Student: The target is the guanine nucleotide exchange domain-containing protein of the translation elongation factor EF1B beta/delta subunit.

Target sequence: MFVLGKVLCVMKVFPEDESDLEGLLDRVKKVEGCNTAKIIEYVFGAKVIQASFVTEDGSGRDFETEVSAIQGVSNVQVEEVGLIS

Starting nanobody sequence: EVQLLESGGGEVQPGGSLRLSCAASGFAVSDRPMSWYRQAPGKQREWVSTILWPGSIFYAESVKGRFTISRDNAKNTLYLQMSSLRAEDTAVYYCATVEETRLRSGSYYIQVYWGQGTLVTVKP

Predicted starting complex, target first:
Amino acid sequence: MFVLGKVLCVMKVFPEDESDLEGLLDRVKKVEGCNTAKIIEYVFGAKVIQASFVTEDGSGRDFETEVSAIQGVSNVQVEEVGLIS
Amino acid sequence: EVQLLESGGGEVQPGGSLRLSCAASGFAVSDRPMSWYRQAPGKQREWVSTILWPGSIFYAESVKGRFTISRDNAKNTLYLQMSSLRAEDTAVYYCATVEETRLRSGSYYIQVYWGQGTLVTVKP
């Protein structure tokens, strides 16, 4: 008997600049599999996007690469990747 | 050991310019959030500007367009170029960074480090 799992990927998304953070949030939310996304206070007055994504185990999705390619993203920092059942 | 040493403060006329420096040791300025704060006598410490490790830059509204934060990774130094200075910019300016430590429990410990400050006086 096999149980199919889902994978959760949690990351911080660092903007290129502060001028259109709401627009960047909207673009991150449109990634297929986006579970949560919100602007958070980080440190020293800086704001970043904390986002999570869900996909089927074995799907081959690389959310880090996909999100890094979004217009306005400077970089990403993956915080957690794990199975969720 | 994390150390931050500010320099470049002094007296300047309104409309003048200064460049502050923050020499860092014990870590690379390219690896952590780096920030400038300021404190005028009798006032709360005020955030000025931040640069994050990927290069993202943020400014307080009061200094936007007049101040420029930057870093030189080879010299391990953070800068604040101040221009169009006003009397209300008079303050002790502090450099800051954070160290994030992941504990065995999975929680985070965040330690803020401050320099000793450099005084900027804009004459009335």

All structures and changes in binding here come from prediction, not measurement.

How would you classify the effect of the nanobody mutation Ser56Thr on binding: increased, decreased or unchanged?

Tutor: Increased, in the prediction. Ser56 in CDR2 hydrogen-bonds to the backbone of target Pro15. Threonine keeps that bond and also rests against target Pro15 and Asp17, although binder Pro54 loses a backbone hydrogen bond to target Ser74. The extra methyl group probably gives a closer fit. This variant becomes the parent sequence.

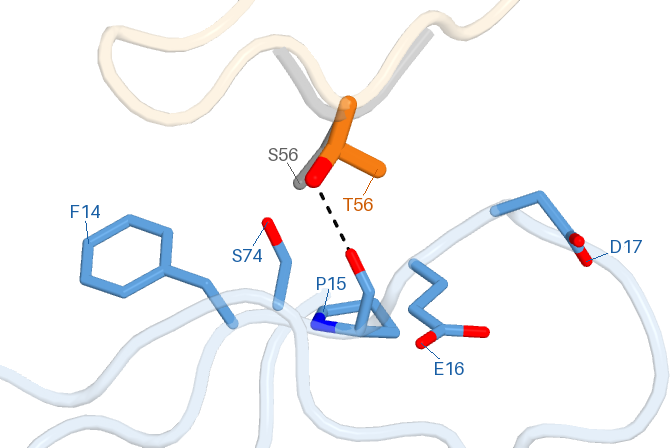
Ser56Thr is shown with the old side chain gray, the new one orange, and target residues including Pro15, Asp17 and Ser74 blue. The close-ups each come from a single predicted structure, whose polar contacts are dashed; the text goes by what most predictions agree on, which may be fewer bonds.

Student: Does Thr97Met improve complementarity at the interface?

Tutor: No, predicted binding worsens, so Thr97 stays. Both side chains at this CDR3 position only graze target Phe44, so the contacts don't explain the loss. Short, branched threonine may support the base of the loop better.

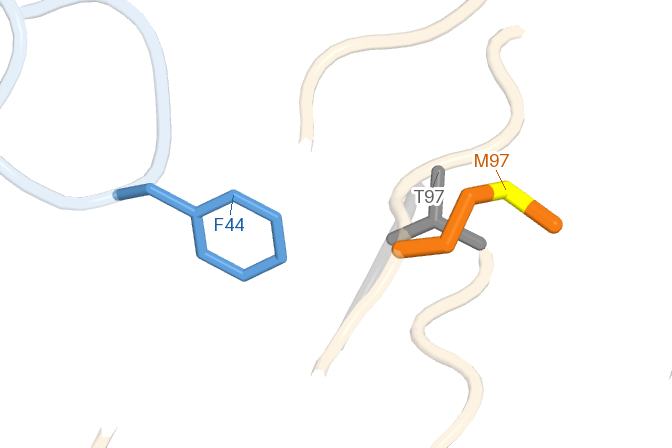
Thr97Met is shown near target Phe44.

Student: Does Pro33Val reduce the binder's affinity for the target?

Tutor: No, computed affinity seems steady. In the parent sequence, Pro33 of CDR1 lies against target Tyr42, Val43 and Phe44. Valine keeps the last two contacts, suggesting that another small nonpolar residue can serve. With no gain, Pro33 stays.

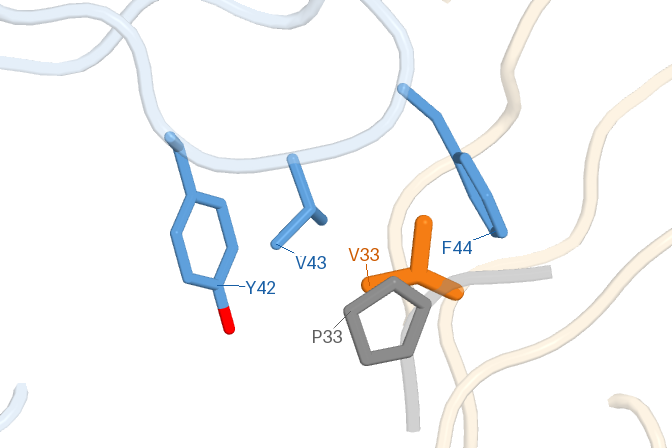
Pro33Val is shown beside target Tyr42, Val43 and Phe44.

Student: Is binding increased, decreased or unchanged by Pro33Val together with Thr56Lys?

Tutor: Predicted binding is sharply decreased, and the pair is dropped. The variant cannot be placed reliably on the target, so its contacts are unknown. Since Pro33Val alone is tolerated, suspicion falls on Thr56Lys or the combination. A long lysine may not fit where threonine nestles against target Pro15 and Asp17, despite the acidic residues nearby.

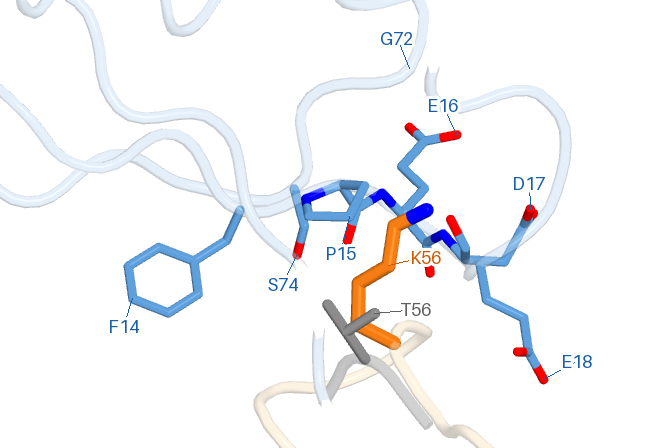
Thr56Lys is laid onto the parent's pose near target Pro15, Glu16, Asp17 and Glu18.

Student: Does Val112Ile improve the fit with the target?

Tutor: No, modelled binding is about the same, and Val112 stays. Either residue at this CDR3 position touches target Phe44, so an extra carbon seems to be accommodated without benefit.

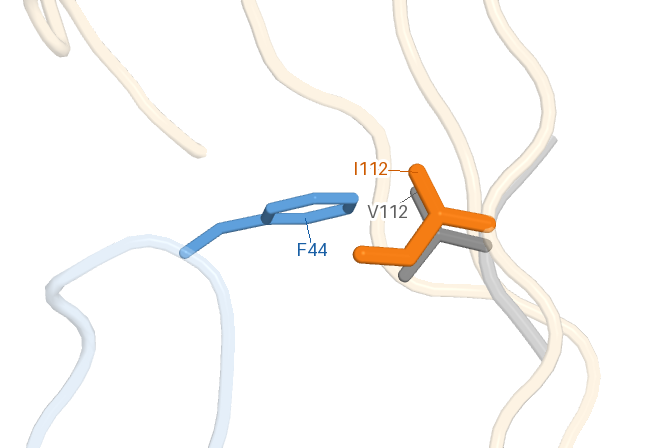
Val112Ile is shown beside target Phe44.

Student: Do Tyr59Glu and Glu100Lys together reduce affinity?

Tutor: Yes, predicted affinity falls steeply, and neither is kept. In the parent sequence, the backbone of Tyr59 in CDR2 hydrogen-bonds to target Glu18, while Glu100 in CDR3 lies against target Tyr42 and hydrogen-bonds to it. The variant yields no dependable model of the complex. Repulsion between the new glutamate and target Glu18, or the new lysine and target Lys12, is conceivable, but neither mutation is isolated.

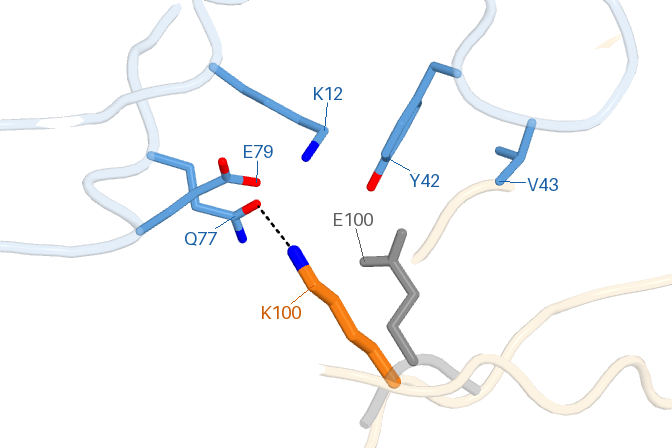
Glu100Lys is shown with target Lys12, Tyr42 and Glu79.

Student: How would you classify the effect of Tyr109Asp on binding?

Tutor: It is predicted to increase, and this variant becomes the parent sequence. Neither tyrosine nor aspartate at this CDR3 position makes a lasting contact with the target, so the contacts offer no explanation. An effect on loop shape or overall charge is possible.

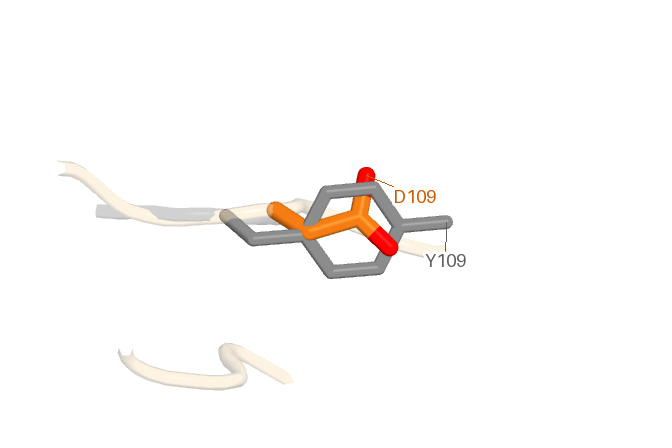
Tyr109Asp is shown with no target residue close enough to draw.

Student: Do Phe58Ile and Tyr108Lys improve complementarity?

Tutor: No, computed binding worsens greatly, and both are discarded. Phe58 in CDR2 covers target Glu18, Ala46 and Lys47, whereas isoleucine trades Lys47 for Gly45. Tyr108 in CDR3 only brushes target Glu79; lysine forms a salt bridge with it but comes near the like charge of target Lys12.

Binder Val98 gains contact with target Val43, but binder Trp47 and Thr56 lose their packing against target Gly45 and Pro15, respectively, and binder Tyr59 loses its backbone bond to target Glu18. Either mutation could be responsible, and the new salt bridge apparently fails to compensate.

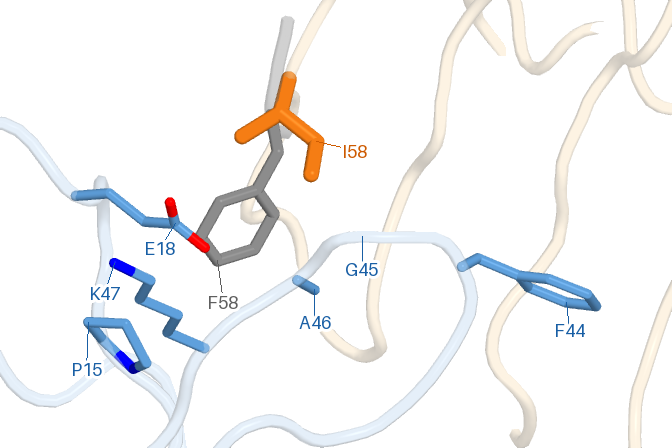
Phe58Ile is shown with target Glu18, Gly45, Ala46 and Lys47.

Student: Does Thr97Glu reduce affinity?

Tutor: Yes, affinity is expected to drop a great deal, so Thr97 stays. Glutamate, like threonine, hardly reaches target Phe44, and binder Val98 gains contact with target Val43. Neither observation explains the loss. As with methionine, a longer side chain may disturb the base of CDR3, and a charge could add to the cost.

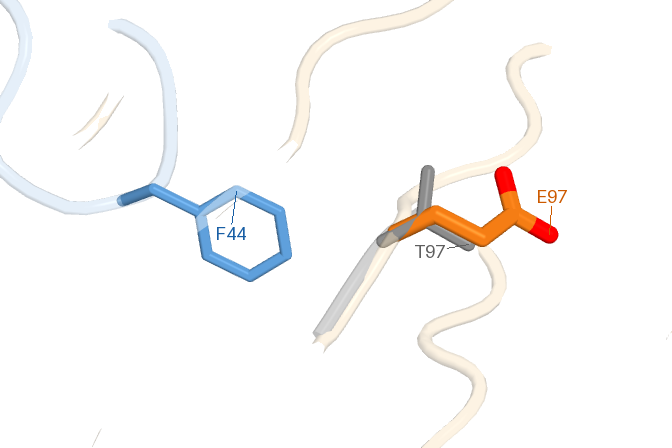
Thr97Glu is shown near target Phe44.

Student: Does Ser35Tyr leave binding increased, decreased or unchanged?

Tutor: Greatly decreased, by prediction, so Ser35 stays. This small CDR1 residue sits directly against target Phe44, and with tyrosine no trustworthy bound arrangement emerges. The new ring probably claims the space that the target's ring needs.

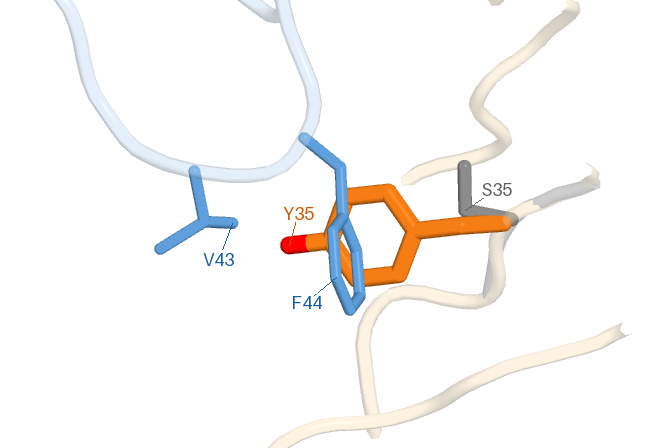
Ser35Tyr is laid onto the parent's pose beside target Val43 and Phe44.

Student: Do Ser35Arg and Glu100His make the interface more complementary?

Tutor: No, predicted binding is far worse, and neither is carried forward. In the parent sequence, Ser35 meets target Phe44 and Glu100 hydrogen-bonds to target Tyr42, but the variant's placement is too uncertain to compare. Crowding at position 35 would agree with the tyrosine result, though losing the glutamate may also matter.

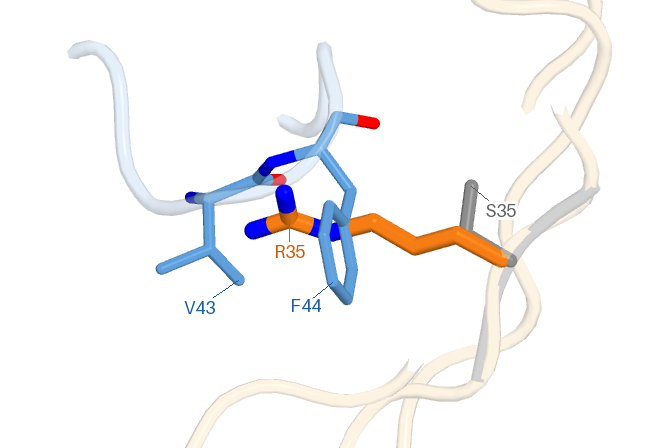
Ser35Arg is laid onto the parent's pose beside target Val43 and Phe44.

Student: Do Tyr59Asp and Val98Ala reduce affinity?

Tutor: No, modelled affinity seems to increase, and both join the parent sequence. Binder Asp59 keeps the backbone hydrogen bond to target Glu18, despite bringing a like charge close to it. In CDR3, Ala98 touches target Phe44 as valine does.

Elsewhere, binder Glu100 gains a salt bridge with target Lys12 while approaching the like charge of target Glu79, and binder Pro33 loses contact with target Tyr42. A small resettling of the interface may help, but the credit cannot be assigned to either mutation.

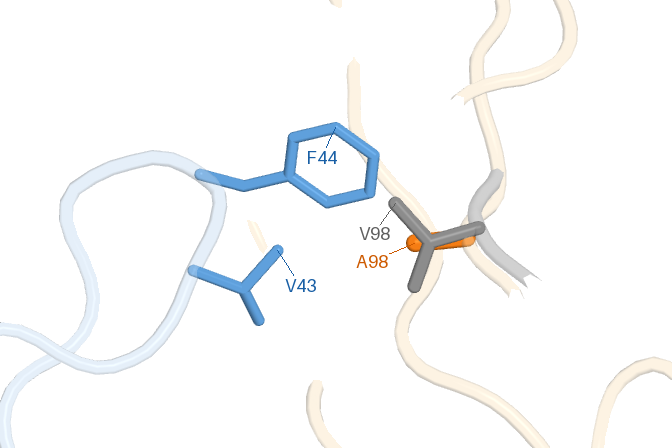
Val98Ala is shown beside target Val43 and Phe44.

Student: Do Thr50Leu and Phe58Tyr improve complementarity?

Tutor: No, computed binding worsens severely, and this CDR2 pair is dropped. Binder Thr50 touches target Phe44 and hydrogen-bonds to its backbone; leucine keeps the contact but has no hydroxyl for the bond. Binder Tyr58 retains target Glu18 but loses Ala46 and Lys47. The binder's framework residue Trp47 also loses its hydrogen bond to the backbone of target Phe44 and its packing against Phe44 and Gly45. Together, the mutations seem to loosen the grip on this target loop.

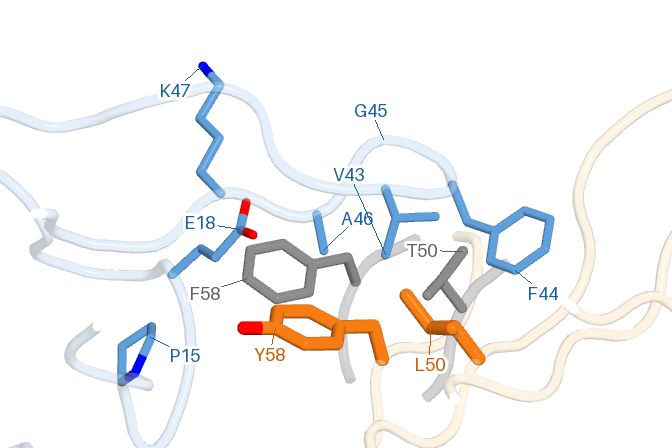
Phe58Tyr and Thr50Leu are shown with target Glu18, Phe44, Gly45, Ala46 and Lys47.

Student: Does Leu52Phe reduce affinity?

Tutor: Yes, predicted affinity decreases sharply, so Leu52 stays. This CDR2 leucine fits against target Phe14, Tyr42 and Ala46. Phenylalanine keeps those and adds target Val43, but its neighbours shift. Binder Trp53 leaves target Phe14, binder Thr56 swaps packing against target Pro15 for a hydrogen bond to target Ser74, and binder Phe58 picks up that proline. The larger ring probably distorts an already snug fit.

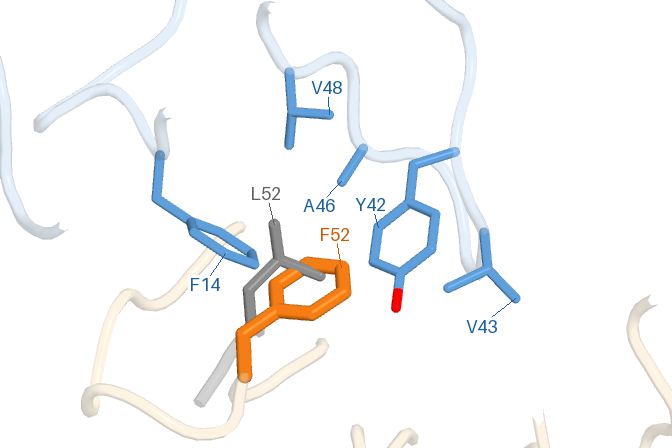
Leu52Phe is shown among target Phe14, Tyr42, Val43 and Ala46.

Student: How would you classify the effect of Trp53Ile on binding?

Tutor: Decreased, in the model, so Trp53 stays. This CDR2 tryptophan lies against target Phe14 and Asn75, while isoleucine makes no consistent contact. It likely lacks the reach and flat surface of the indole ring.

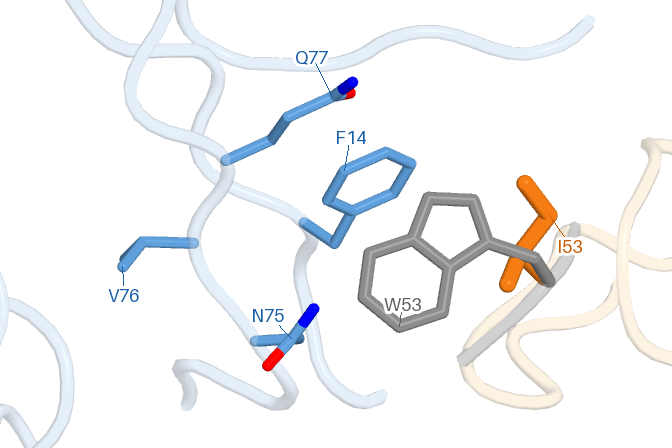
Trp53Ile is shown with target Phe14 and Asn75.

Student: Does Val112Trp improve complementarity?

Tutor: No, predicted binding worsens, and Val112 stays. Both residues touch target Phe44, so the contacts alone don't explain it. Given that isoleucine is tolerated, the site probably accepts a little extra bulk but not a large ring system.

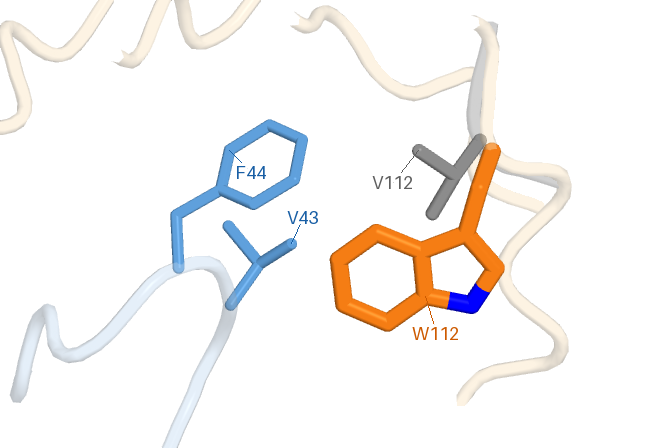
Val112Trp is shown beside target Val43 and Phe44.

Student: Which design is best overall, and what does this target want from a binder?

Tutor: The best carries Ser56Thr, Tyr59Asp, Val98Ala and Tyr109Asp. It is predicted to bind far better than the starting sequence, with a confidently modelled interface.

Final sequence: EVQLLESGGGEVQPGGSLRLSCAASGFAVSDRPMSWYRQAPGKQREWVSTILWPGTIFDAESVKGRFTISRDNAKNTLYLQMSSLRAEDTAVYYCATAEETRLRSGSYDIQVYWGQGTLVTVKP

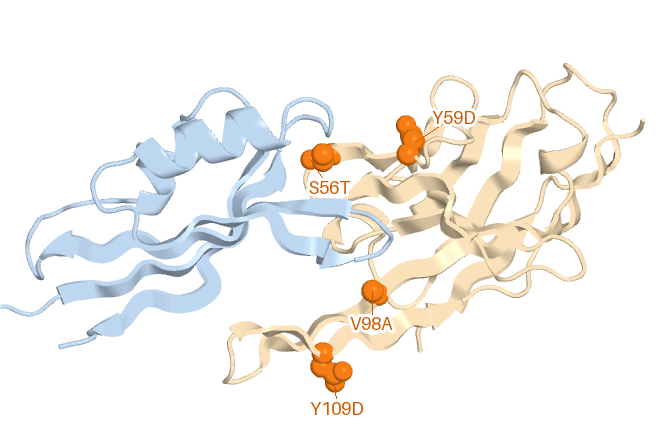
The final complex is shown with the target pale blue, the binder pale orange, and side chains that differ from the start as orange spheres.

Tutor: The predictions favor a close-fitting pocket around target Phe44, lined by binder Pro33, Ser35, Tyr37, Trp47, Thr50, Ala96, Ala98 and Val112. That means a small residue at 35, modest nonpolar ones at 33, 98 and 112, and side chains at 47 and 50 that can hydrogen-bond to the target backbone.

In CDR2, they favor leucine at 52 and tryptophan at 53 against target Phe14, threonine at 56 against target Pro15, and phenylalanine at 58 over target Ala46 and Lys47. Binder Lys64, Glu100 and Arg102 add salt bridges to target Glu18, Lys12 and Glu80, respectively, though no variant isolates their value. Binder Thr97 and Asp109 are preferred despite little or no target contact.

They disfavor bulky replacements at binder positions 35, 52 and 112, longer side chains at 97, and loss of the ring at 53. Lysine at 56 and replacements at 50, 58 and 100 also look risky, although that evidence comes only from paired mutations.